How can a small helical protein grip a surface crowded with lysines? On this site in the MSP domain of Arabidopsis thaliana vesicle-associated protein 2-2, flexible, positively charged side chains lie among scattered polar and nonpolar groups, and covering a charge without pairing it is costly.

The target: LLDIQPRTLQFAVDLKKQTSCVVQLTNTTHHYVAFKVKTTSPKKYCVRPNVGVVAPKSTCEFTVIMQAFKEPPPDMVCKDKFLIQSTAVSAETTDEDITASMFSKAEGKHIEENKLRVTLV

The starting minibinder, our first reference: LLFLFNALKEMKQMFRGIANSGLSKSSKLKKLQDIQESMKFYLQDQMEEMEEEGVKNAKEIYEIFMKKLDEMYKEFEKIILN

The two are predicted to dock like this:
């Protein structure tokens, strides 16, 4: 449903300031596509926006902001991941209409999931 | 298993901070729900890692922690709505 770039998020290790990464979402279909973003580490990251609707043949973005480290990680290894859930929606769907149940597979909906990984530089 | 208990402890601290904040009830509930959804993703990811490492009861561990997560969410939901 969505083409997602980049597939791996790079964050500079900074002890004084937050760092950020921008993710591009491209809808190559003729449908409106809703998305929701989750992280394995909600204390560490702020995602803005974490929900949205992408019009047919259109691109949008979200930004991931990582909190500053109190001290350098010992091995520069980060196991944090992000999950992007996407599903086709009606043209009348707005960002305010997006709920958690829209991404539930229990109602026979087609939900696509994409995982993004993190590297530290 | 200690890392899973630590993760739930951190989530409880986040829930407590949200409940005690000056946000509206609807904003508090939205933030609780967002955090819960992310923690479900974390637990699923951890179950998959345990299976890859050969842990035979990975699914049982996952279900136990999913239940603990749901109980914690309902507890704080009640606090916020009160």
């Amino acid at each position: 449903l969505l083409d997602i770039q980049p597939r791996t998020l790079q964050f500079a290790v900074d002890l004084k300031k937050q760092t950020s990464c921008v993710v591009q979402l491209t809808n190559t279909t003729h449908h409106y596509v809703a998305f929701k973003v989750k992280t394995t580490s909600p204390k560490k990251y702020c995602v803005r926006p974490n929900v949205g609707v992408v019009a047919p043949k259109s691109t949008c973005e979200f930004t991931v902001i990582m909190q500053a480290f109190k001290e350098p990680p010992p091995d520069m290894v980060c196991k944090d991941k992000f999950l992007i859930q996407s599903t086709a929606v009606s043209a009348e769907t707005t960002d305010e209409d997006i709920t958690a149940s829209m991404f539930s597979k229990a109602e026979g909906k087609h939900i696509e999931e994409n995982k993004l990984r993190v590297t530290l530089v | 298993l200690l890392f899973l208990f630590n993760a739930l402890k951190e989530m409880k601290q986040m829930f407590r901070g949200i409940a005690n904040s000056g946000l509206s009830k609807s904003s508090k509930l939205k933030k609780l729900q967002d955090i819960q959804e992310s923690m479900k993703f974390y637990l699923q990811d951890q179950m998959e890692e345990m299976e890859e490492e050969g842990v035979k009861n990975a699914k049982e561990i996952y279900e136990i922690f999913m239940k603990k997560l749901d109980e914690m969410y309902k507890e704080f939901e009640k606090i916020i709505l009160n």

Every structure and binding effect here is computed, not measured. Residues belong to the binder unless marked as the target's.

## Variant 1

What does Q13->E + S38->D do? Predicted affinity falls sharply. In the reference, Q13 on helix 1 grazes target K43, and S38 on helix 2 hydrogen-bonds to the backbone of target T39. The variant cannot be placed reliably, so no contacts explain the loss.

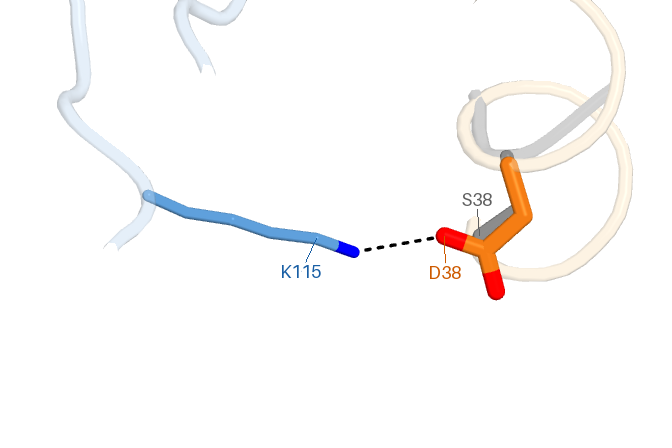
S38->D with target K115, the old binder overlaid on the new pose (old side chain gray, new orange, target blue). Throughout, dashed lines are the polar contacts of just the one model drawn; some don't hold up in repeat predictions, and the text doesn't count them.

## Variant 2

What about Q13->E + K30->R? This is a better predicted binder and becomes the reference. E13 forms a salt bridge with target K43. On helix 2, K30 sat near target K36, whereas R30 makes no lasting contact. Added attraction and relieved repulsion may both contribute.

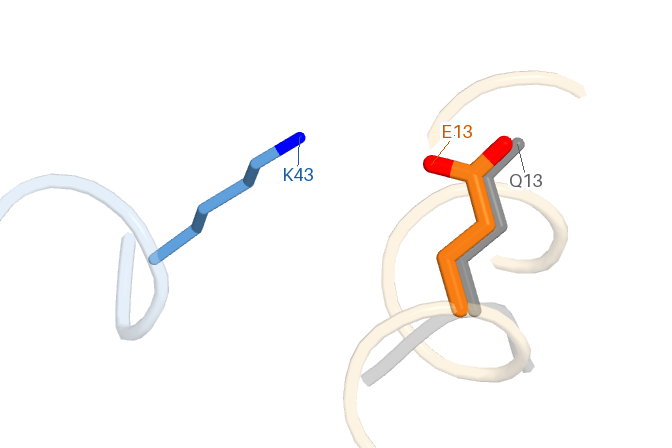
Q13->E with target K43.

## Variant 3

How do two amides, D34->N + S38->N, fare? They are predicted to destabilize the complex. N38 keeps the backbone hydrogen bond, and N34 on helix 2 still bonds to target N50. Neutral N34 cannot keep the salt bridge to target K36, however, a plausible cost.

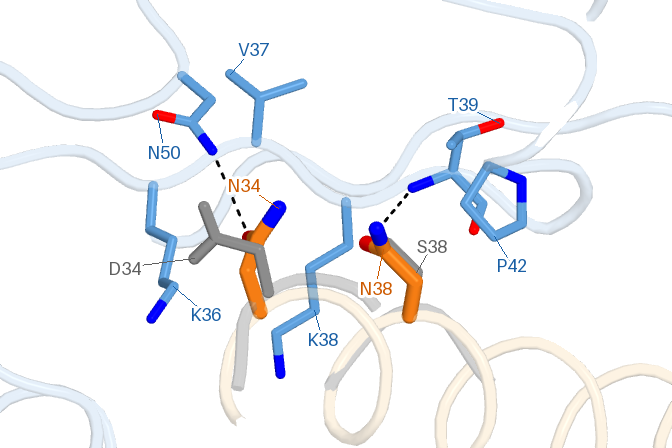
D34->N + S38->N with target K36, T39, P42 and N50.

## Variant 4

What follows from S38->H + D45->E? Predicted affinity falls. On helix 2, the longer E45 bridges to target K115 as well as K81, and H38 retains the backbone bond. But D34 loses target K36 and N50, perhaps because the larger side chains reseat the helix.

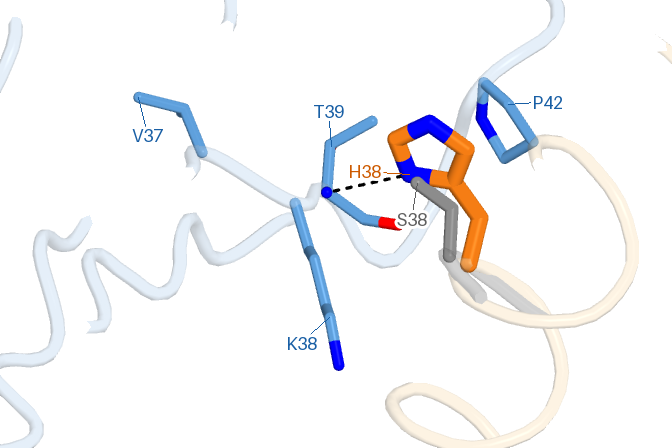
S38->H with target K38, T39 and P42.

## Variant 5

How does M14->L + S38->D + Y42->F compare? It is a poorer predicted binder. D38 and F42 preserve their predecessors' contacts, but L14 on helix 1 touches target K43 without also covering P42. E37's salt bridge moves from target K36 to K38, and D34 loses target N50. No single change can be blamed.

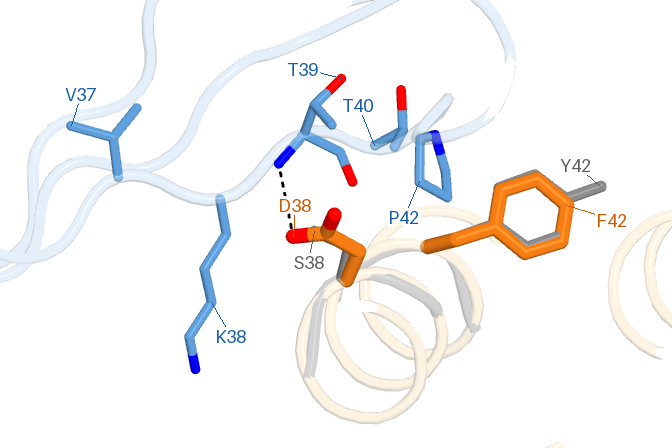
S38->D + Y42->F with target T39, T40 and P42.

## Variant 6

What is the effect of M11->T + F76->Y? Predicted affinity rises slightly, making this the reference. Neither position, on helices 1 and 3 respectively, holds a target contact before or after, so the interface offers no explanation.

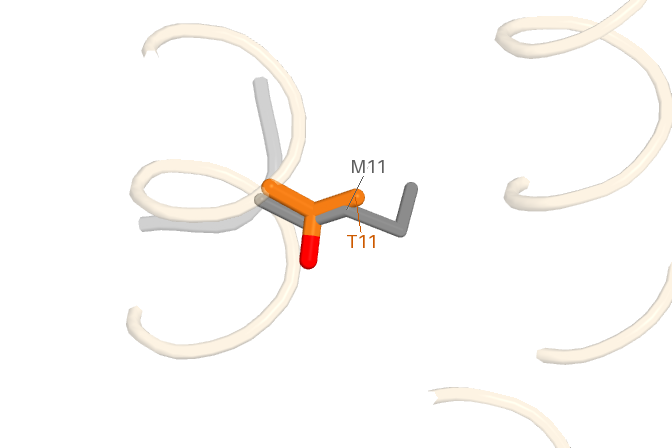
M11->T, with no target residue near enough to draw.

## Variant 7

What happens with M39->E + Y42->L + D45->A? The result is a much poorer predicted binder, with no dependable pose. These helix 2 residues rested against target P42, T40 and K81, respectively. Disturbing that packing while removing D45's salt bridge probably costs too much.

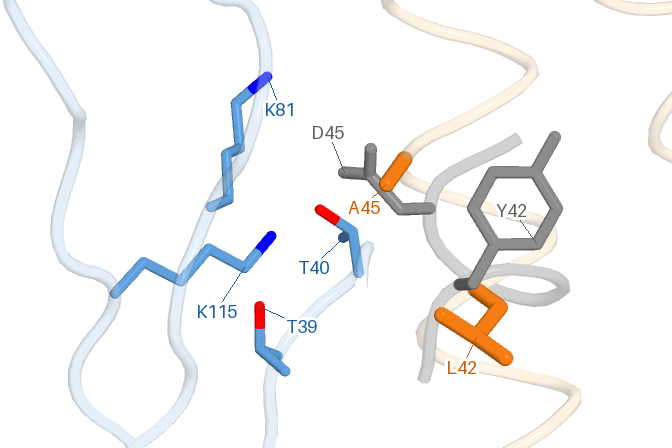
Y42->L + D45->A with target T40, K81 and K115.

## Variant 8

How do two aspartates, M14->D + E37->D, perform? They are predicted to destabilize the complex greatly. D14 trades packing against target P42 and K43 for a salt bridge to the latter. The shorter D37 still pairs with target K36 but no longer reaches target A100, and D34 loses its polar partners. The new charge pair apparently cannot repay these losses.

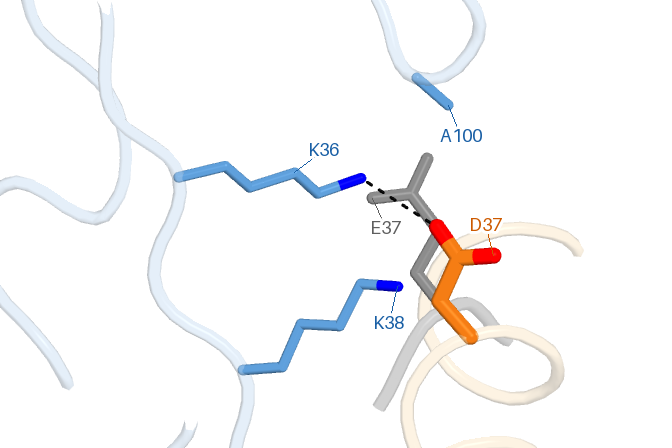
E37->D with target K36, K38 and A100.

## Variant 9

Where does L2->H + E77->K lead? To a slightly better predicted binder, which becomes the reference. These positions on helices 1 and 3 have no persistent target contact in either design. D45 now also leans on target T40, so the effect may be indirect.

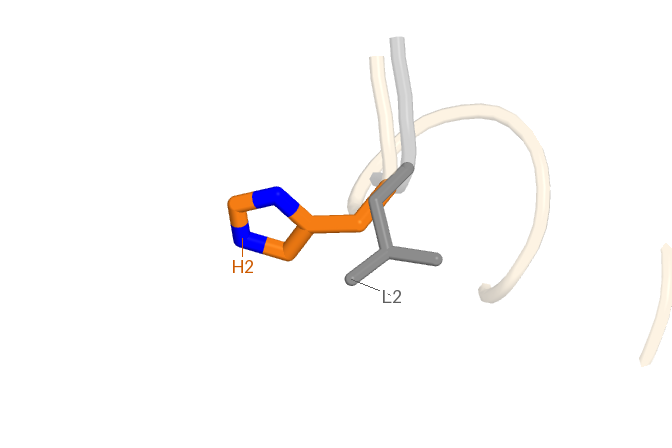
L2->H, with no target residue in drawing range.

## Variant 10

What does S38->H + F41->I bring? Predicted affinity falls steeply, and the pose becomes uncertain. In the reference, F41 on helix 2 nestles among target K38, T39, T40, K81, F82 and L83. Branched isoleucine probably cannot replace that flat ring, although H38 may share the blame.

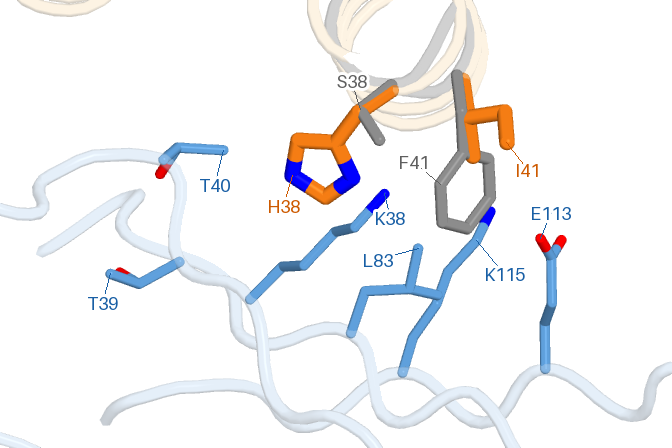
S38->H + F41->I with target K38, T39, T40 and L83, the old binder overlaid on the new pose.

## Variant 11

What if S38->A + Y42->F removes two hydroxyls? This is a far poorer predicted binder. F42 still lies against target T40, but A38 cannot hydrogen-bond to target T39 and touches only target P42. M14, D34 and E37 also lose contacts, though E49 gains a bridge to target K79. The missing serine hydroxyl is the likelier cause, but is not tested alone.

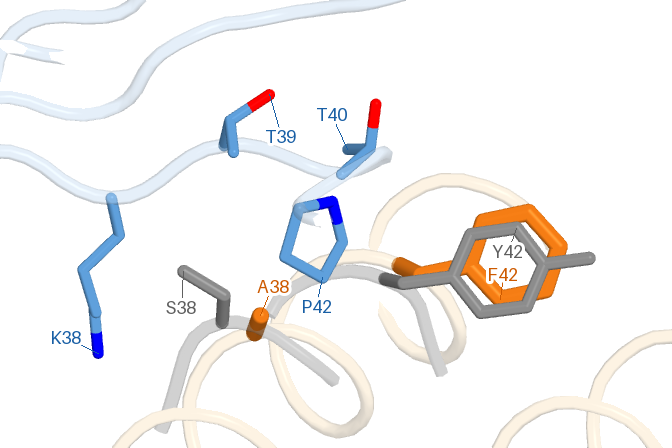
S38->A + Y42->F with target T39, T40 and P42.

## Variant 12

How does the nonpolar pair R30->F + S38->V behave? It is predicted to destabilize the complex severely. F30 reaches target A100, but V38 lacks the bond to target T39, the binder shifts, and D34 parts from target K36 and N50. This suggests that the backbone bond helps position the helix.

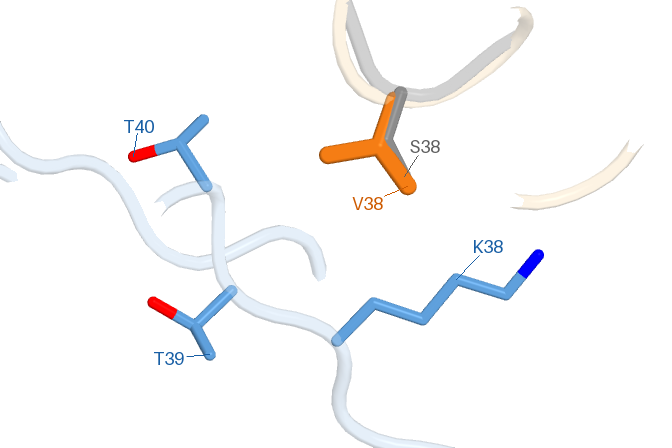
S38->V with target K38, T39 and T40, the old binder overlaid on the new pose.

## Variant 13

What comes of enlarging two side chains through F41->W + D45->E? Predicted affinity falls. W41 keeps the ring's neighbors, E45 keeps the bridge to target K81, and both reach target K115. Yet E48 loses its own bridge to that lysine, and S38 its packing against target T39. The new contacts seem to displace existing ones.

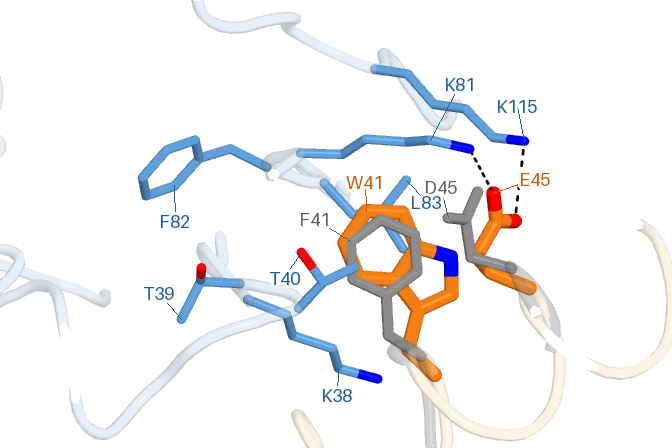
F41->W + D45->E with target K81, F82, L83 and K115.

## Variant 14

And D34->S + F41->E? It is a much poorer predicted binder, lacking any trustworthy pose. Serine cannot reproduce D34's salt bridge to target K36, and glutamate puts a charge where the F41 ring packed. Either could matter; lysine stems are hydrocarbon and may suit a ring better than an acid.

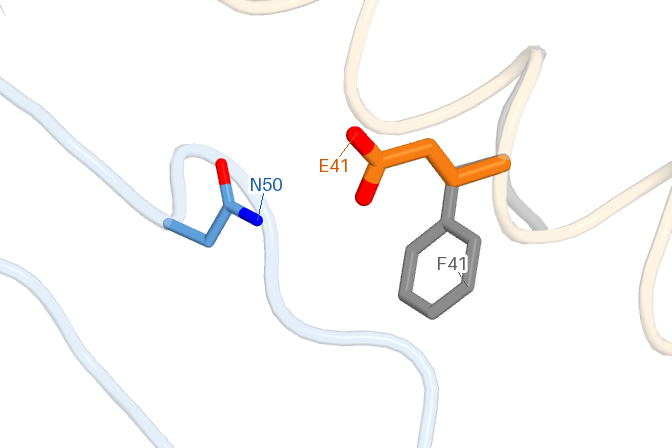
F41->E with target N50, the old binder overlaid on the new pose.

## Variant 15

What results from S38->D + E63->A + K67->R? Predicted affinity rises slightly, and this becomes the reference. D38 keeps serine's bond to target T39 and its packing against target T39 and P42. The two helix 3 positions make no stable target contact, leaving the gain unexplained. Given variants 1 and 5, aspartate's value may depend on its context.

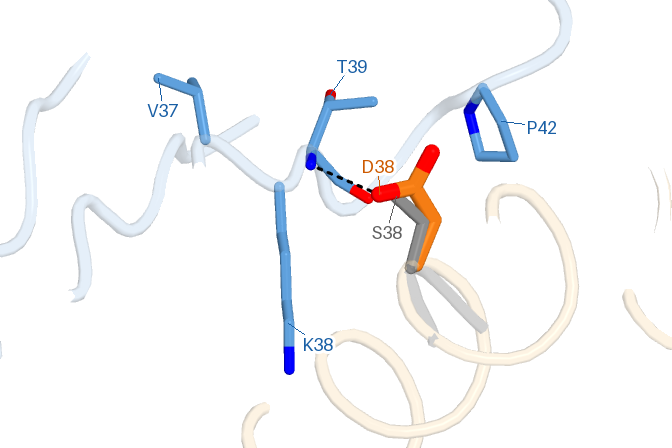
S38->D with target K38, T39 and P42.

## Variant 16

How does D38->N + Y62->K + K78->S turn out? It is predicted to destabilize the complex. N38 retains the backbone bond, but its packing moves from target T39 to K38. Losing a negative charge near lysines may hurt, as might the helix 3 changes, though neither engages the target.

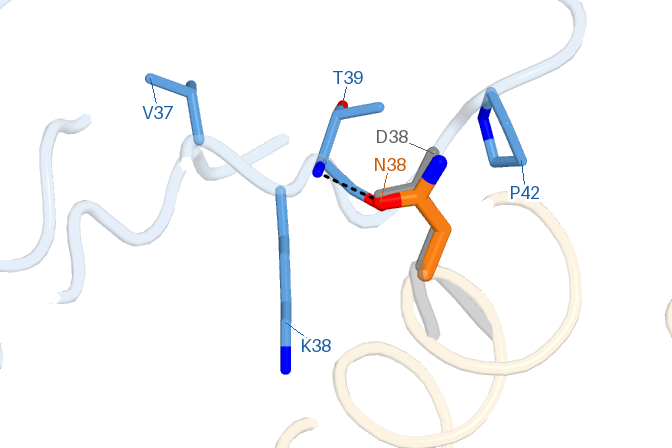
D38->N with target K38, T39 and P42.

## What the target wants

Variant 15 is the best design, a far better predicted binder than the start. It also carries the changes from variants 2, 6 and 9.

Its sequence: LHFLFNALKETKEMFRGIANSGLSKSSKLRKLQDIQEDMKFYLQDQMEEMEEEGVKNAKEIYAIFMRKLDEMYKEYKKIILN

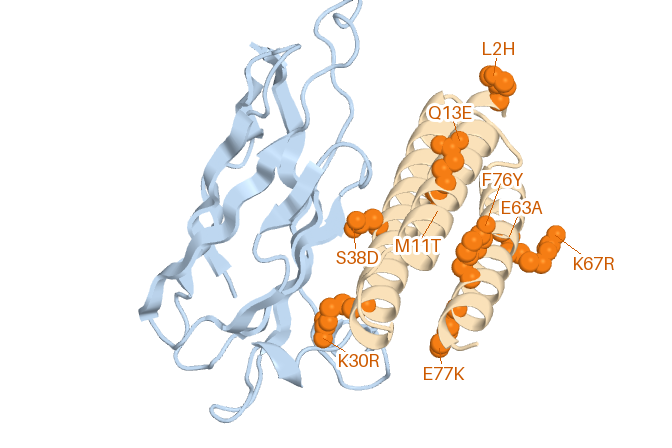
The final complex, with the target pale blue, the binder pale orange and side chains that differ from the start as orange spheres.

The predictions favor an interface carried by helix 2, with phenylalanine at 41 against the patch around target T40 and L83. Position 38 suits a small hydrogen-bonding side chain, serine or in some settings aspartate, facing the backbone of target T39. Methionines at 14 and 39 cover target P42, and an aromatic ring at 42 covers target T40. Around them, acids meet lysines: D34 and E37 pair with target K36, D45 with target K81, E48 with target K115, and E49 with target K79.

The predictions disfavor designs that replace F41, put a nonpolar or bulky residue at 38, neutralize D34, or exchange packing for extra charge. Because every variant combines changes, these preferences remain inferences.